Designing a minibinder against a PRC-barrel domain

The surface covered by the binder lay on the strands and loops of a PRC-barrel domain-containing protein from Lachnospiraceae. All structures and binding effects described here came from computation, not experiment.

Target sequence: MLFSELKCKEVINLRDCRKLGHVTDFEFDQCTGCICKLIVPGGAKWKSFFSCDTDHVICYKDIKQIGPDIIIVDLPECN

Starting binder, 93 residues: MSIEEEIEEMLSGFKNPENREKSKSILLNNKEDFEILKEAAKEILEAEDRDEAFKKLRKLNEKAREEGKEEAAEALIYGLLLKLDKKFKGSSS

The target offered nonpolar side chains at I12, L14, C17, I70 and I72, a loop from G67 to D69, and charges including K19, D74 and E77. The binder met these mainly with helices 4 and 5. Each variant was built on the baseline, the best design so far, which was initially the starting binder. All swaps were in the binder.

The first variant combined L82Y and D85Q in helix 5. L82 had packed against target Q65 and I72, while D85 lay along target G67 to I70, hydrogen bonding to the backbone. The variant was predicted to bind more weakly. No reliable binding arrangement emerged; tyrosine may have been too bulky, or glutamine poorly matched to the loop.

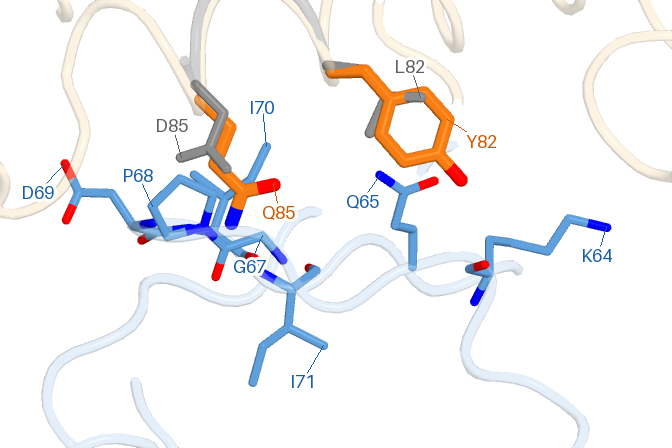
D85Q and L82Y overlaid on the earlier pose near target Q65 and D69, with old side chains gray, new ones orange and target residues blue. Here and below, any dashes link polar atoms that lie close in one sampled model; only those that persist from model to model count as bonds in the text.

R50Q changed a helix 4 arginine that formed a salt bridge with target D69, and L82H replaced the leucine against target Q65 and I72. The pair was predicted to be deleterious. Its placement was uncertain, but glutamine cannot form a salt bridge, and histidine may have been too polar for I72.

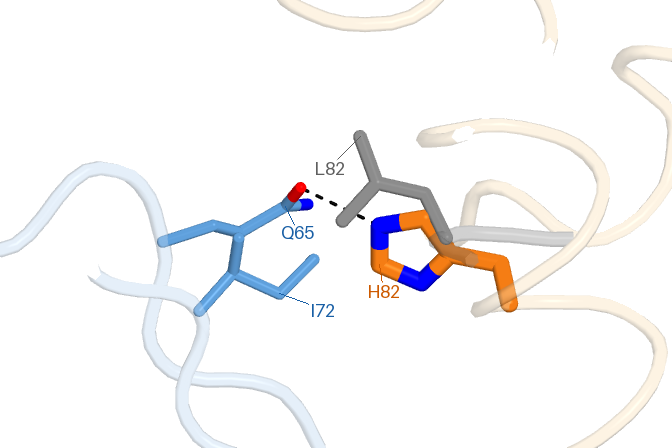
L82H beside target Q65 and I72.

Next came R65L, L81Y and K89E. Binder R65 had paired with target E77, L81 had rested on target I12, I70 and I72, and K89 had touched target P68. Predicted binding was far weaker, with no dependable pose. A lost salt bridge and crowding among the isoleucines were both plausible causes.

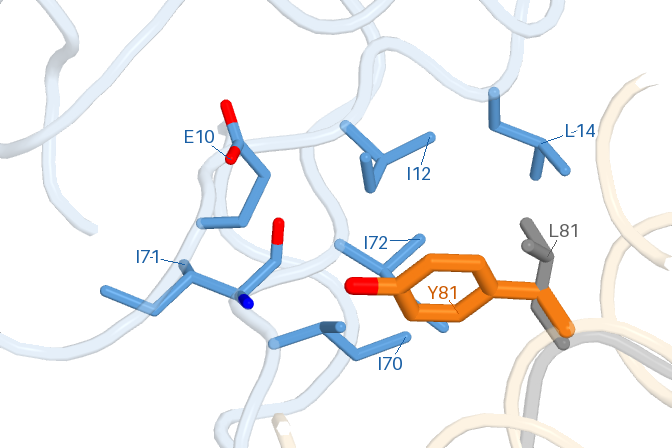
L81Y overlaid on the earlier pose near target I12, I70 and I72.

E74I replaced a glutamate touching target L14 near target D74, while D85M replaced the aspartate bonded to the target's loop. Together they were predicted to be strongly deleterious, and the binder could not be placed confidently. Both removed a like-charge pairing, but methionine probably could not reproduce aspartate's backbone hydrogen bonds.

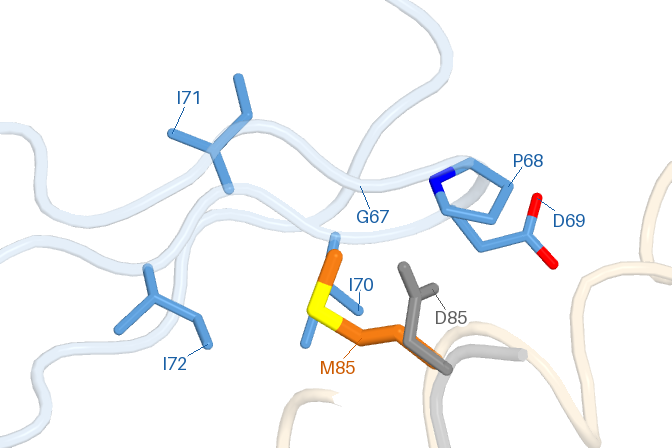
D85M overlaid on the earlier pose along target G67 to I72.

F14T, F54L and L81K followed. Binder F14 had grazed target Q65, F54 had covered target I12 and K19, and L81 had sat among the target's isoleucines. This variant was predicted to bind much more weakly and had no trustworthy pose. Burying lysine's charge on a nonpolar patch was a likely cost, though not an isolated one.

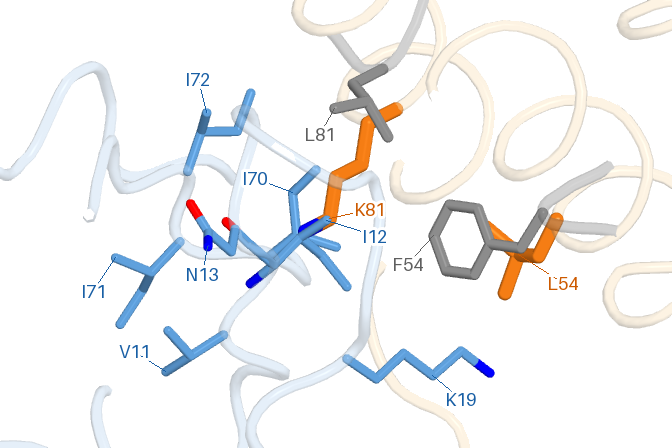
L81K and F54L overlaid on the earlier pose near target I12, K19 and I72.

F54Y added a hydroxyl to the ring over target I12 and K19, and I77K replaced an isoleucine against target C17. The result was predicted to bind more tightly and became the baseline. Y54 stayed on K19, while K77 packed on target L14 and C17 and hydrogen bonded to the backbone of L14 and R15. Binder R58 and R65 also gained backbone bonds there. Lysine plausibly suited this loop because its carbon chain can pack while its amine reaches carbonyl oxygens.

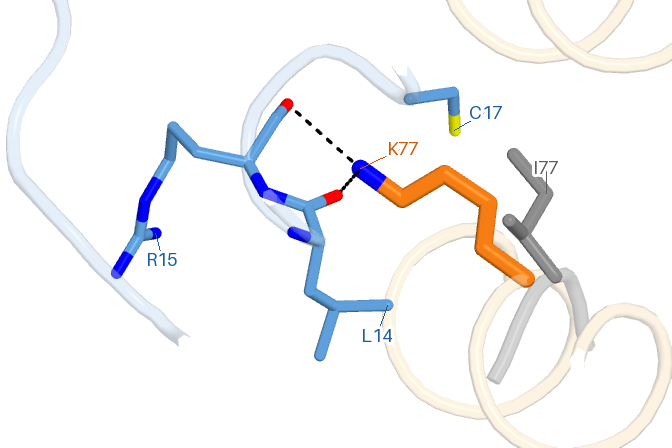
I77K beside target L14, R15 and C17.

Y54T shortened the residue on target K19, and R65E reversed the charge of an arginine bonded to target E77 and the R15 backbone. The prediction was weaker binding. Threonine only brushed the target, and E65 faced E77 with a like charge, so lost packing and repulsion may both have contributed.

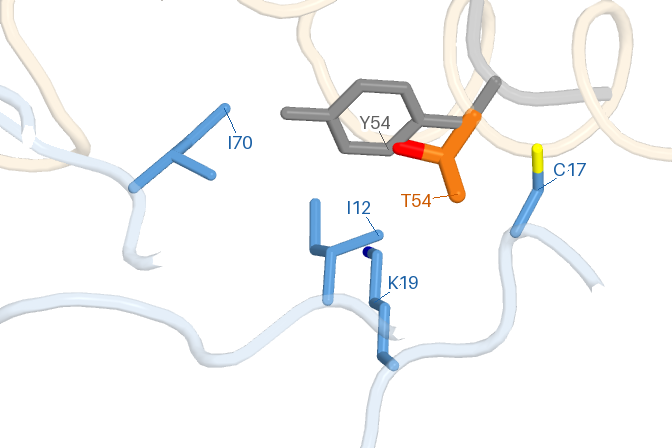
Y54T near target I12, C17 and K19.

K15D altered a binder loop residue that skimmed target Q65. With it came Y78L, replacing a tyrosine that packed on target L14, K64 and I72 and bonded to the K64 backbone. The combination was predicted to be beneficial, and both swaps were kept. D15 made no steady contact, while L78 settled on target Q65 and I72, and binder F14 and N19 closed onto Q65. The smaller leucine perhaps allowed a closer fit, outweighing the lost hydrogen bond.

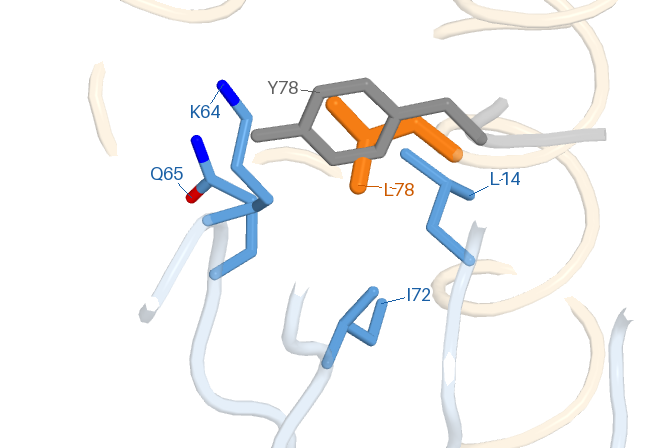
Y78L among target L14, K64, Q65 and I72.

N19Y, L57A and E74K were then combined. Binder N19 had touched target Q65, L57 had touched target C17, and E74 had sat near target D74. The variant was predicted to bind more weakly. K74 formed a salt bridge with D74 but approached positive target R15, and binder R65 lost its bond to the R15 backbone. Y19 and A57 kept their partners, leaving the cause unclear.

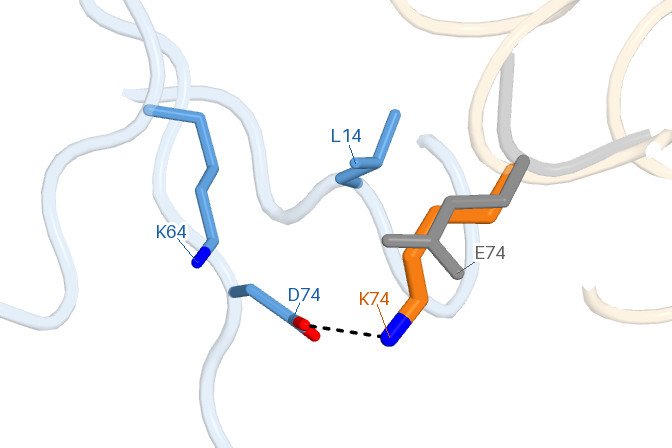
E74K near target L14, K64 and D74.

K77Y replaced the lysine bonded to the target's L14 backbone, and L78N the leucine on target Q65 and I72. Predicted binding fell sharply, and no convincing pose remained. Tyrosine presumably could not mimic the flexible amine, while asparagine put a polar group where nonpolar packing had been.

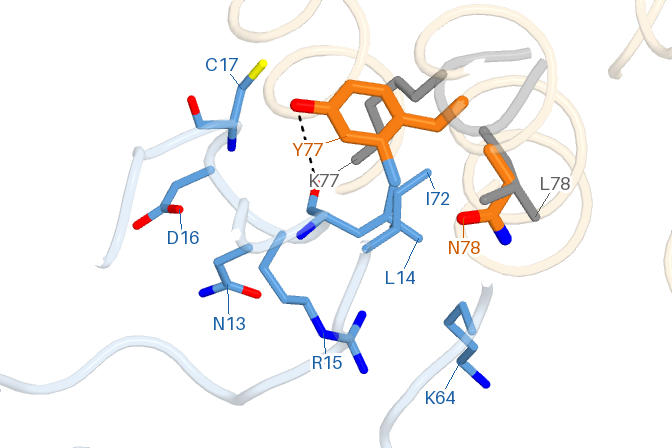
K77Y and L78N near target L14, C17 and I72.

Another variant joined N19Y and E74K, at the positions facing target Q65 and D74, with L82A, which trimmed the leucine on target Q65 and I72. It was predicted to be deleterious. K74 again paired with D74 and Y19 shifted to target K64, but A82 scarcely reached the target and binder L78 left Q65. Thinner packing may have outweighed the salt bridge.

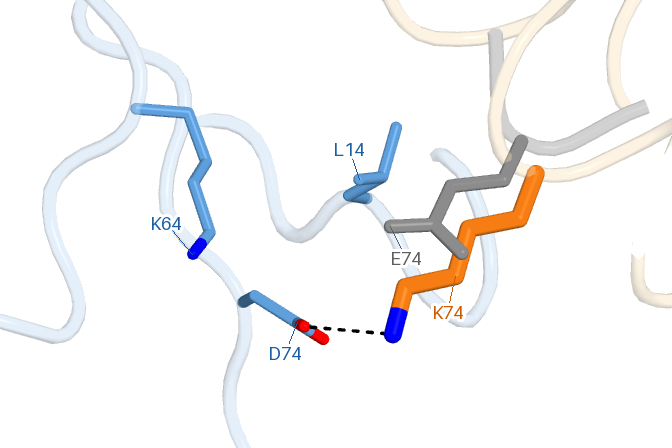
E74K beside target L14, K64 and D74.

K77E reversed the charge at the target's L14 loop, and L82N replaced the leucine against target Q65 and I72. Binding was predicted to be far weaker. E77 in the binder retained only packing on target C17, as expected of a carboxylate unable to donate hydrogen bonds. N82 bonded to Q65 but left I72, apparently a poor trade.

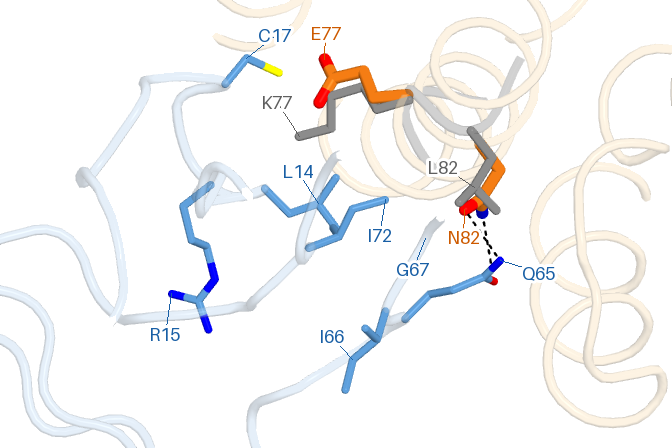
L82N and K77E near target L14, C17, Q65 and I72.

G13L, E74K and S91Q came next. Binder G13 had made no steady contact, E74 had faced target D74, and S91 had grazed target D69. This variant was predicted to bind more tightly, and all three swaps entered the baseline. K74 packed on target L14 and paired with D74, the backbones of binder L13 and D15 bonded to target Q65, and Q91 remained marginal. Turning repulsion into attraction probably helped, but K74 had also appeared in unsuccessful variants, so the loop contacts may have mattered too.

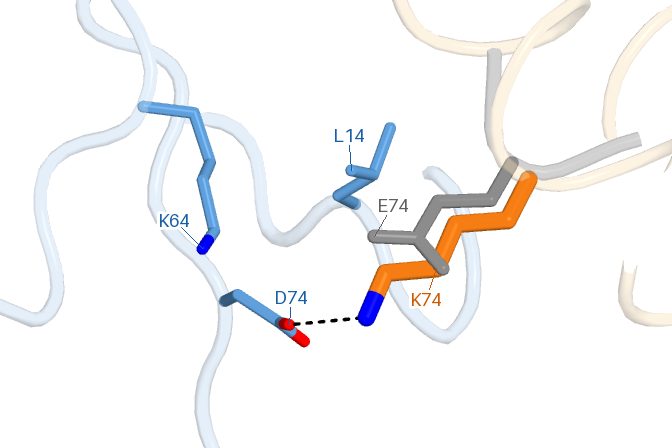
E74K with target L14, K64 and D74.

F14Y changed a binder residue at the edge of target Q65, and L57F enlarged the leucine on target C17. The swaps were predicted to be deleterious. Y14 stayed peripheral and F57 still touched C17, but binder R58 lost its hold on target C17 and R18. The ring may have displaced this neighbor.

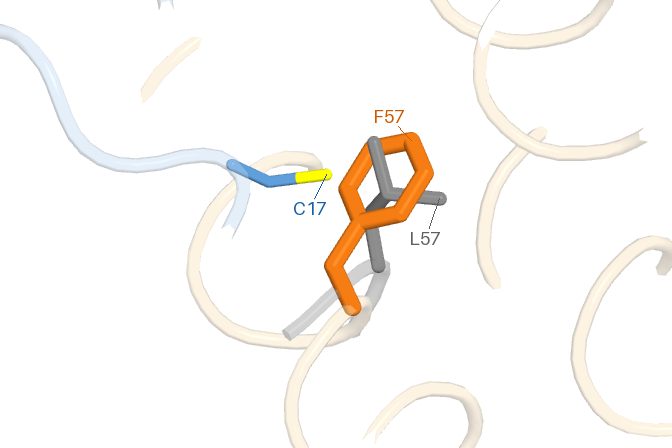
L57F against target C17.

K74A replaced the lysine on target L14 and D74, and D85F the aspartate bonded to the target's D69 backbone. The variant was predicted to bind much more weakly, without a credible pose. Neither new side chain could supply the earlier polar interaction, which probably contributed.

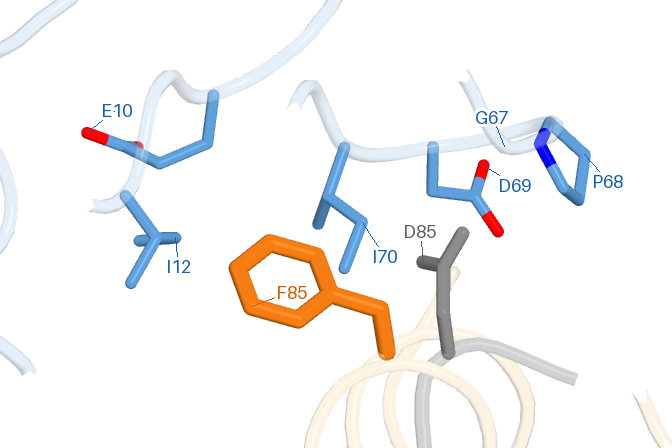
D85F near target G67, P68, D69 and I70.

N19Y and L57A were tried as a pair. Binder N19 now had no steady contact, and L57 packed on target C17. Predicted binding was weaker. Y19 reached target K64, but A57 hardly touched C17, and binder R58 lost its bond to that backbone. Leucine may have been the size that best supported R58, since variants with larger and smaller residues both lost this bond on this baseline.

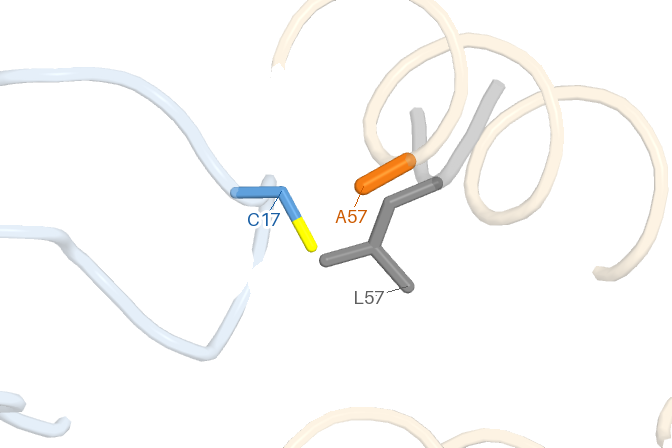
L57A next to target C17.

The best design carried G13L, K15D, F54Y, E74K, I77K, Y78L and S91Q. It was predicted to bind far more tightly than the start, with a confidently modelled interface.

Final binder: MSIEEEIEEMLSLFDNPENREKSKSILLNNKEDFEILKEAAKEILEAEDRDEAYKKLRKLNEKAREEGKEEAAKALKLGLLLKLDKKFKGQSS

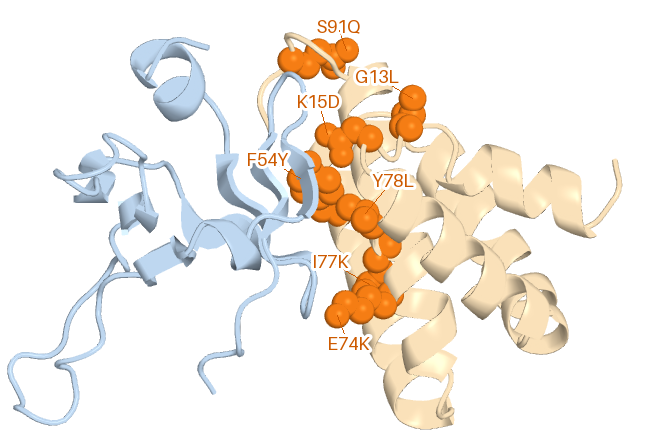
The final complex, with the target pale blue, the binder pale orange and side chains differing from the start as orange spheres.

Because swaps always came in groups, individual preferences remained inferences. The predictions favored leucines at binder positions 78, 81 and 82 over the target's nonpolar patch around I72, an aromatic ring at 54 on target K19, and leucine at 57 on target C17. They favored long, positive side chains at binder 58, 65 and 77 for the backbone of the target's L14 to C17 stretch, and salt bridges from binder R50, D51, R65 and K74 to target D69, K19, E77 and D74, respectively. They also favored keeping binder D85, whose backbone bond to the target seemed worth the nearby like charge. The changes to avoid were bulky or polar replacements at binder 81 and 82, shrinking 54, 57 or 82, acids at 65 or 77, and larger, uncharged side chains at 85.